Substitutions in a nanobody against a sulfur carrier subunit

The target was the molybdopterin synthase sulfur carrier subunit from Thermoprotei.

Target sequence: MKITILFFATLRDKFGKEKTVKLNRNSTRLIEVISKVDGLKEEIVEGGSIKKMYKILVNGINVEFLDKLDTLVRDGDEICIFPPAGGG

Starting nanobody, numbered sequentially rather than by an antibody scheme: QVQLQESGGGLVQAGGSLRLSCAASGTISSIHFMGWYRQAPGKERELVAGITSRGRIYYADSVKGRFTISRDNAKNTVYLQMNSLKPEDTAVYYCAVNLIKEDEDYGLLDYWGQGTQVTVSS

All structures and binding outcomes described here were computed, and none was measured.

Step 1. The T52N/E104R variant showed far better predicted binding than the starting design and became the incumbent. In CDR2, T52 had rested against target N59; N52 kept that contact and added a hydrogen bond to its backbone. Position 104 in CDR3 had no stable contact before or after, and neighboring D105 lost its backbone hydrogen bond with target A9. The new bond plausibly helped, although neither substitution was tested alone.

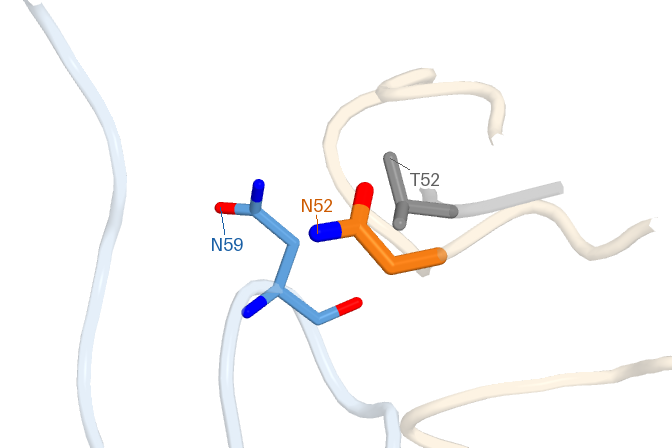
T52N beside target N59, with the old side chain gray, the new one orange and the target blue. Each close-up shows one of several predicted models, with close polar atoms joined by dashes; the text follows the consensus of the predictions, so the two can differ.

Step 2. Assessed against the target, R54G/R56L/Y58E/D110M was predicted to bind far less strongly than the incumbent. In CDR2, G54 and L56 gave up salt bridges to target E78 and D77. E58 gained one to target R74, but left target L66 and sat near the like charge of target D77. M110 made no lasting contact. Stripping positive charge and an aromatic ring from this loop probably suited the partly acidic surface poorly.

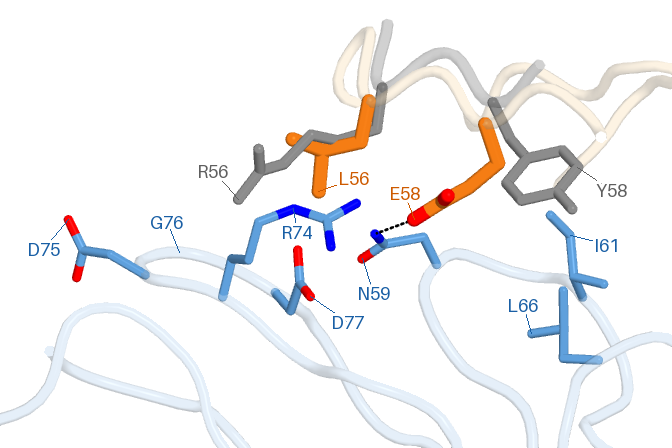
R56L and Y58E among target N59, I61, L66 and R74 to D77.

Step 3. Carrying N52D/R54K/E102M/D110L, the binder was expected to attach far less firmly. D52 lost the hydrogen bond to target N59, K54 only grazed target E78, and unchanged R56 lost its salt bridge to target D77. In CDR3, M102 traded a salt bridge with target R12 for a backbone hydrogen bond and contact with target F8. The combined polar losses may explain the drop.

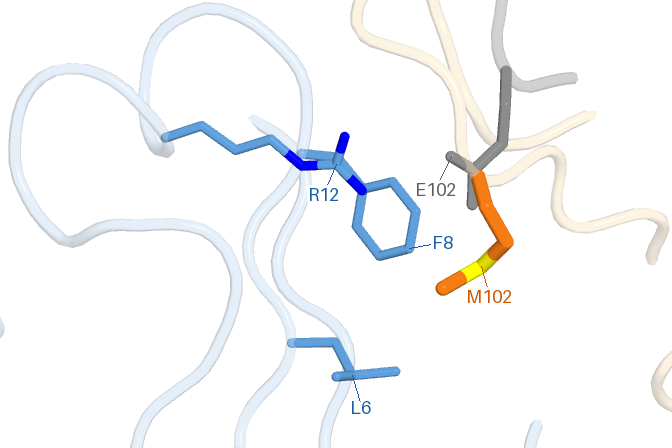
E102M with target L6, F8 and R12.

Step 4. In simulations of the complex, I100L/D110T bound about as favorably as the incumbent and was not kept. Leucine lay against target F8 and F82 just as isoleucine had, suggesting that either aliphatic shape suited these strand aromatics. T110 gave up only a glancing contact with target K55.

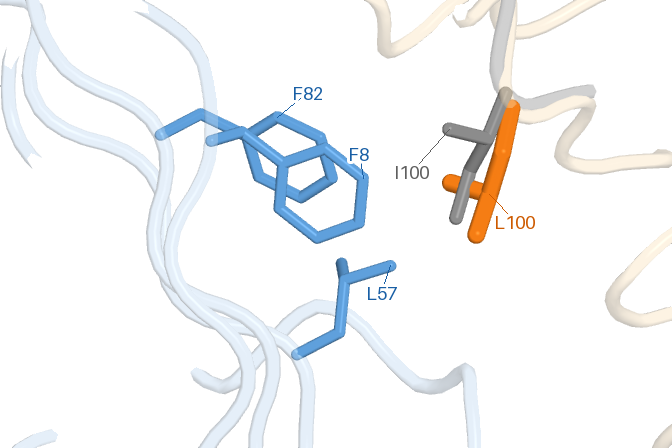
I100L with target F8, L57 and F82.

Step 5. The D105P/G107Y variant showed essentially unchanged predicted binding, and the incumbent stayed. Neither CDR3 position had held a stable contact. P105 still made none, while Y107 brushed target F82 and binder Y106 moved off target A9. The added ring apparently found little to grip.

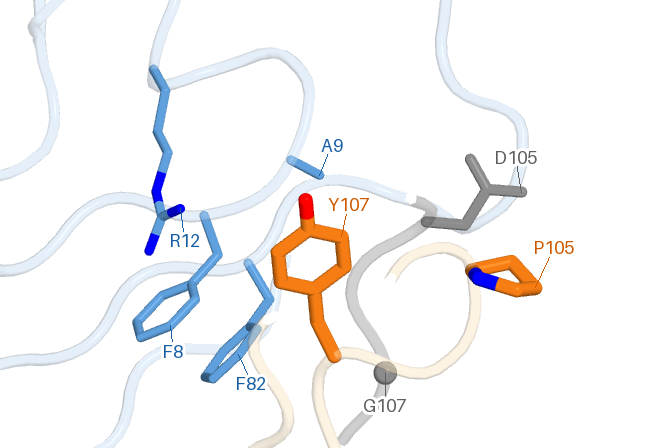
G107Y and D105P with target F8, A9, R12 and F82.

Step 6. R54K/Y106G was computed to bind about as strongly as the incumbent and was set aside. Lysine preserved the salt bridge to target E78. Glycine removed a ring that had lain against target F8 and A9, leaving a faint contact with the latter, so that ring seemed dispensable.

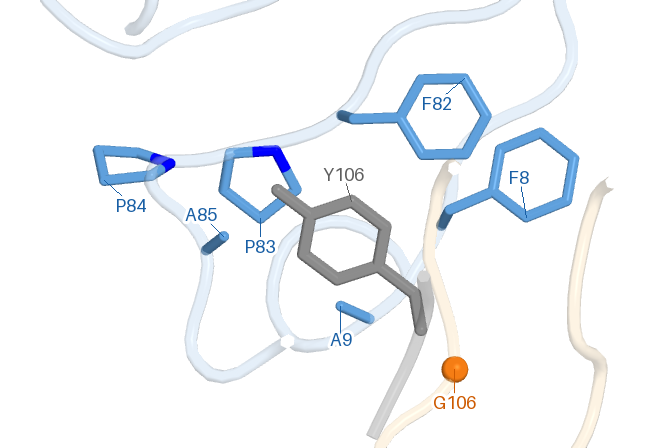
Y106G with target F8, A9 and F82 to A85.

Step 7. With Y106I/L108W, the binder was predicted to attach less firmly. I106 left target F8 and A9 and only skimmed target F82. L108 had sat against target L57 and F82; tryptophan kept the latter but met target K55 in place of L57. Since losing Y106 had been tolerated in step 6, a poor fit of the bulky indole was the likelier cause.

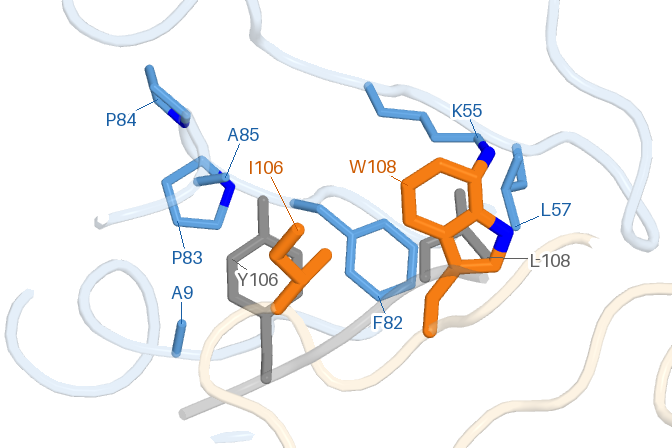
L108W and Y106I with target A9, K55, L57 and F82 to A85.

Step 8. In the modelled complex, R56K/E102P bound about as favorably as the incumbent, which was retained. K56 kept the salt bridge to target D77 and the contact with target N59, without arginine's hydrogen bonds to the backbone of target D75 and G76. P102 exchanged the salt bridge to target R12 for contact with target F8. The lost interactions appeared inessential or compensated.

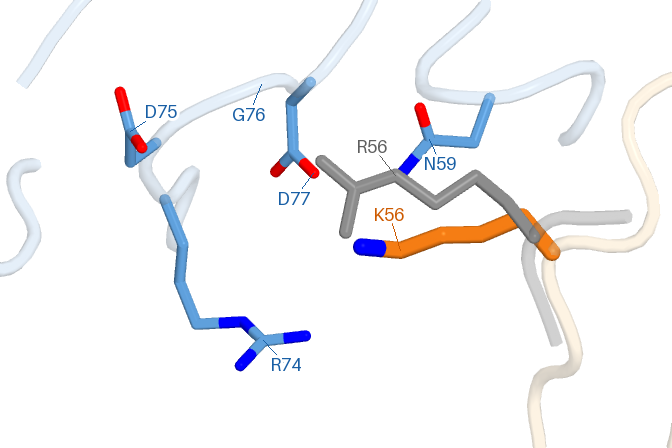
R56K with target N59 and R74 to D77.

Step 9. The E102P/Y106G variant showed much the same predicted binding and was not adopted. P102 lost the salt bridge to target R12, this time with no replacement, and G106 only brushed target F8, A9 and F82. This again suggested that neither original side chain contributed much.

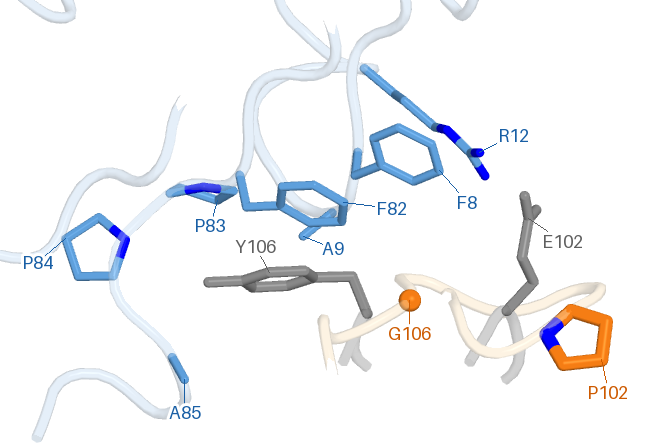
Y106G and E102P with target F8, A9, R12 and F82 to A85.

Step 10. On assessment, R56K/K101S/Y106G/D110T was predicted to bind more strongly than the incumbent and replaced it. K56 held the salt bridge to target D77, G106 lightly met target A9, and S101 and T110 had no stable partners. In CDR1, H32 gained a hydrogen bond to target E78. Only K101S had not already appeared in a neutral pair, but it was not isolated, and the contacts did not clearly explain the gain.

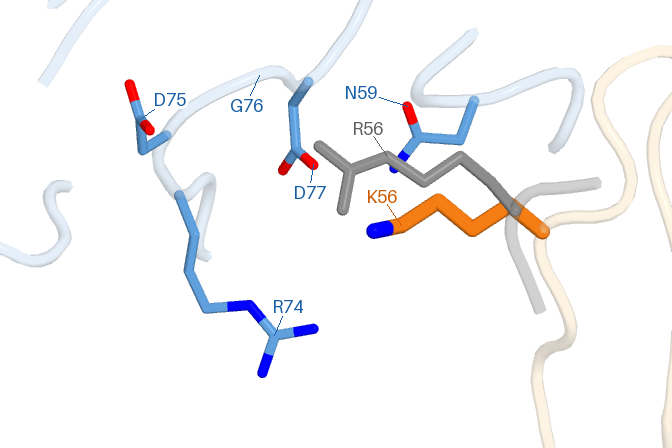
R56K beside target N59, R74, D75, G76 and D77.

Step 11. Carrying I100W/R104K, the binder was expected to attach with about equal firmness, so the step 10 design stayed. W100 extended the contact with target F8 and F82 to target L57 and C80. K104 gained a backbone hydrogen bond with target A9 and a salt bridge to target D13, while H32 lost its bond to target E78. The broader interface brought no evident net benefit.

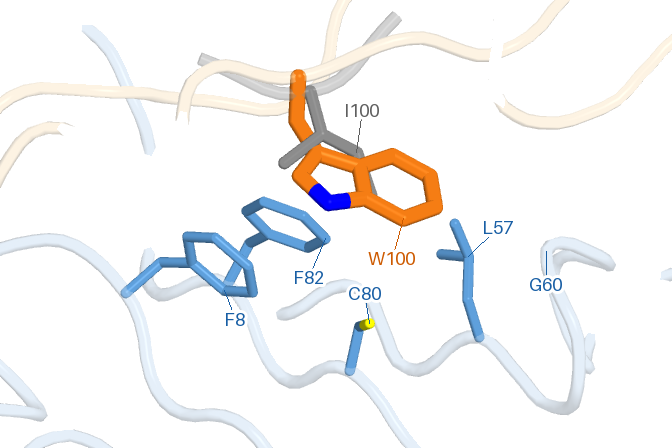
I100W with target F8, L57, G60, C80 and F82.

Step 12. In simulations, R54G/E102P/R104I/G107Y bound about as favorably as the incumbent and was not carried forward. R54 had only grazed target E78 in this incumbent, so glycine probably had little to forfeit. P102 dropped the salt bridge to target R12, and I104 found no partner. Y107 settled against target A9 and A85, and D105 against target A9, perhaps offsetting the losses.

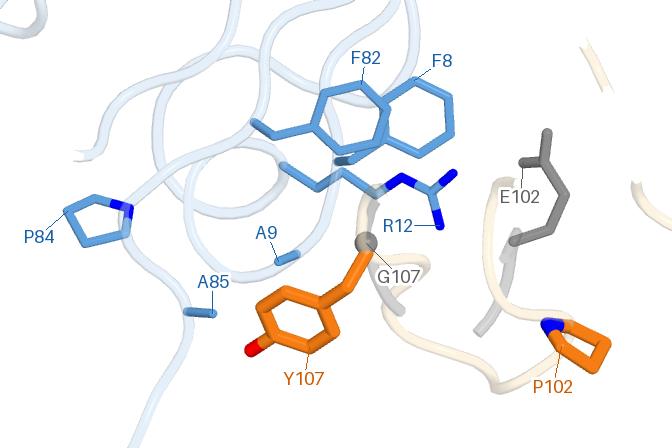
G107Y and E102P with target F8, A9, R12, F82, P84 and A85.

Step 13. The N52Y/R54E/K56Y/G107I variant showed far poorer predicted binding. It could not be placed reliably on the target, so its contacts were unknown. In the incumbent, N52 had bonded to the backbone of target N59 and K56 had paired with target D77. Two large rings there, with a negative charge near target E78, might have caused both crowding and repulsion.

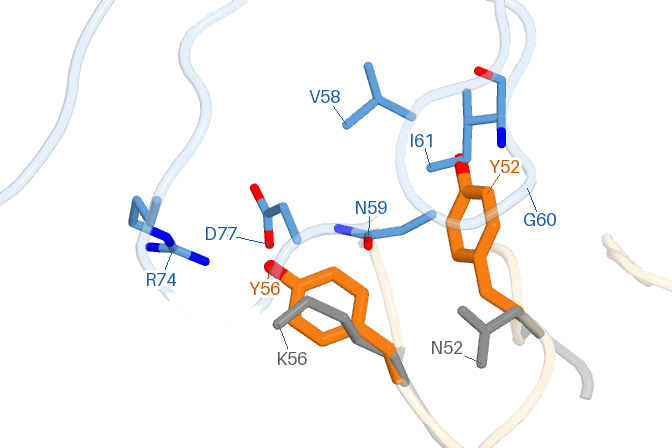
N52Y and K56Y laid onto the earlier design's pose, with target V58 to I61, R74 and D77.

Step 14. S30G/N52D/D103E/G107Y was computed to bind more strongly and became the incumbent. The substituted residues did little directly: G30 and E103 had no stable contacts, D52 lost the hydrogen bond to target N59, and Y107 skimmed target F82. Unchanged R54, however, now hydrogen-bonded to target N59 and the backbone of target G76 and lay against target E78. E102 released target R12, which paired with D105 in this design. The benefit may have come from these rearranged neighbors.

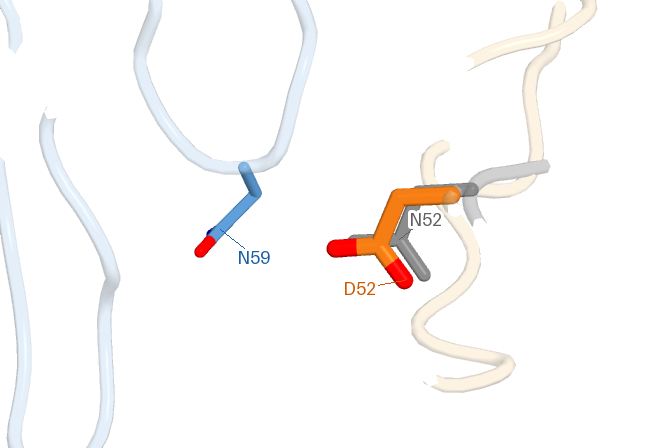
N52D beside target N59.

Step 15. With K56N/N98Y/I100S/L108R, the binder was predicted to attach far less firmly, and no trustworthy arrangement of the complex emerged. I100 and L108 had together covered target F8, L57 and F82, a hydrophobic patch to which serine and arginine were probably ill suited. The substitutions also removed the charge facing target D77 and the asparagine bonded to target G60, so the cause could not be narrowed down.

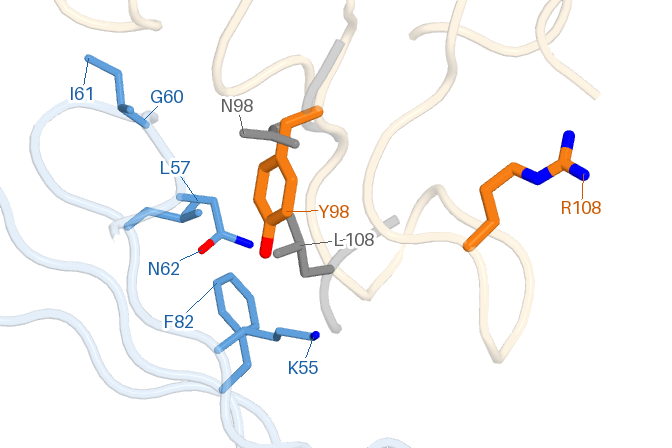
N98Y and L108R laid onto the earlier design's pose, with target K55, L57, G60 to N62 and F82.

Step 16. In the simulated complex, R54K/Y58R/D105P/L109V bound far less favorably than the incumbent. K54 formed a salt bridge to target E78 but lacked arginine's hydrogen bonds, and R58 kept target I61 while losing target L66. P105, with neither a charge nor a backbone NH, lost target R12 and A9, and binder G106 also lost its backbone bond to target A9. Position 109 remained out of contact. Damage in both CDR2 and CDR3 probably contributed.

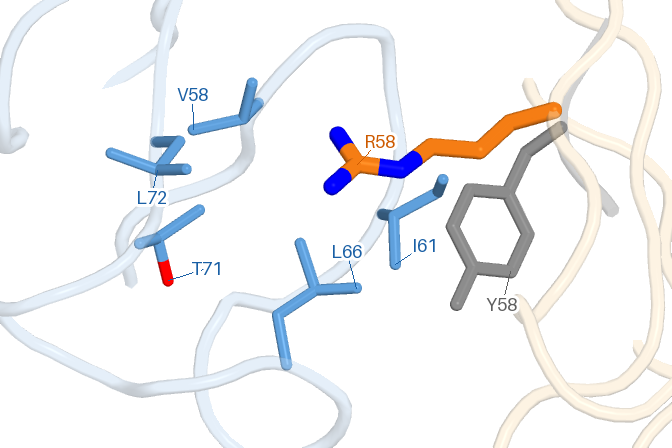
Y58R with target V58, I61, L66, T71 and L72.

Step 17. The F33W/K56W/R104I/L108F variant showed far poorer predicted binding. W33 still met target G60 and I61, F108 still met target K55, L57 and F82, and I104 shed only marginal contacts. W56 lost the salt bridge to target D77, while H32, R54 and D105 lost hydrogen bonds to target E78, G76 and A9, respectively. The larger rings may have displaced these polar pairings.

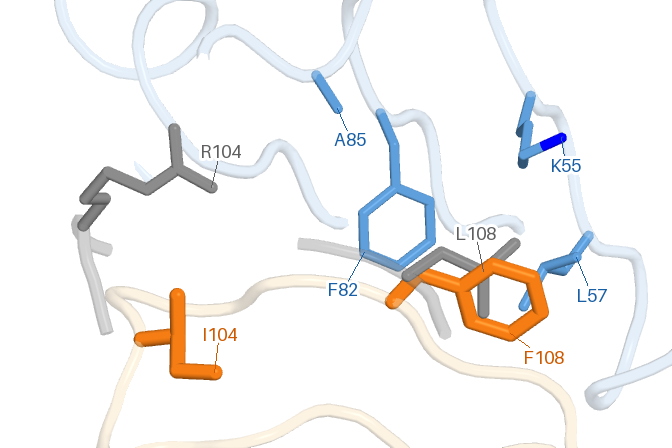
L108F and R104I with target K55, L57, F82 and A85.

Step 18. Evaluated against the target, F33Y/N98Y/D105Y/Y107W was predicted to bind far less strongly than the incumbent. Y33 gained a hydrogen bond to target E78, and W107 lay against target A9 and A85. Y98, though, exchanged the bond to the backbone of target G60 for contact with target L57 and N62, and Y105 lost the salt bridge to target R12. Binder H32 and R54 lost their hydrogen bonds too. Extra aromatic surface apparently could not make up for these losses.

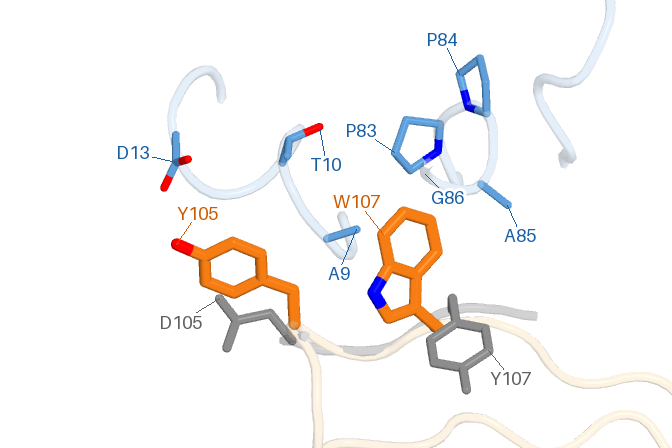
D105Y and Y107W with target A9, T10, D13 and P83 to G86.

Step 19. Carrying N98H/D105W, the binder was expected to attach less firmly. H98 preserved the hydrogen bond to target G60, and W105 kept the backbone bond with target A9. The salt bridge to target R12 disappeared, as did the bond from H32 to target E78. Either loss could have contributed, and the two substitutions were not separated.

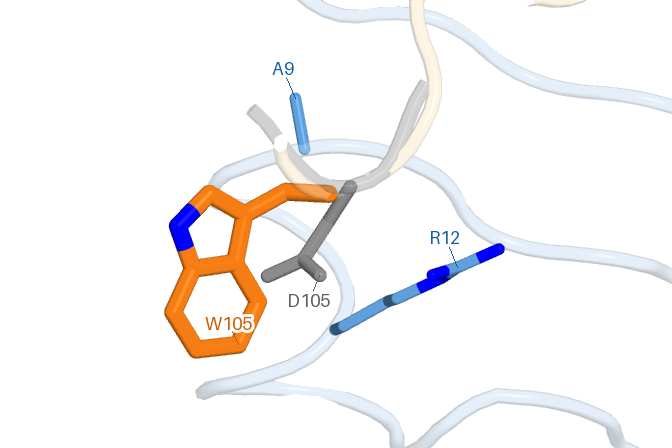
D105W with target A9 and R12.

The best design was that of step 14, with far better predicted binding than the start and a confidently modelled interface. It carried S30G, T52D (by way of N52), R56K, K101S, D103E, E104R, Y106G, G107Y and D110T, accumulated in steps 1, 10 and 14.

Final sequence: QVQLQESGGGLVQAGGSLRLSCAASGTISGIHFMGWYRQAPGKERELVAGIDSRGKIYYADSVKGRFTISRDNAKNTVYLQMNSLKPEDTAVYYCAVNLISEERDGYLLTYWGQGTQVTVSS

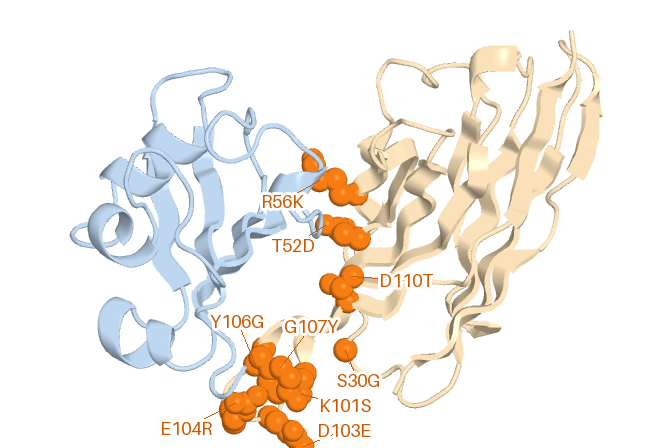
The final complex, with the target pale blue, the binder pale orange and side chains that differ from the start as orange spheres.

Because substitutions always came in groups, the preferences at single positions remain inferences. The predictions favored a hydrophobic center, with I100 and L108 covering the strand face at target F8, L57 and F82. Position 100 also tolerated leucine or tryptophan, whereas every variant replacing L108 fared worse. F33 and Y58 covered target G60, I61 and L66, supported by framework L47 on target I61 and by Y37 and W112 on target F65.

Around that center, the predictions favored specific polar partners: lysine or arginine at 56 for target D77, and asparagine at 98 for the backbone of target G60. In the final design, R54 bonded to target N59 and G76, H32 to target E78, D105 to target R12, and the backbones of D105 and G106 to target A9. Their value seemed to depend on context, since R54 and D105 had been replaceable while little engaged. Position 52 accommodated small polar side chains.

The predictions disfavored variants that removed the positive charge at 56, put a charge at 58, made 100 and 108 polar, or placed larger rings at 33, 98 or 108. They tended to reward preserving this mix of packing and polar bonds over adding bulk.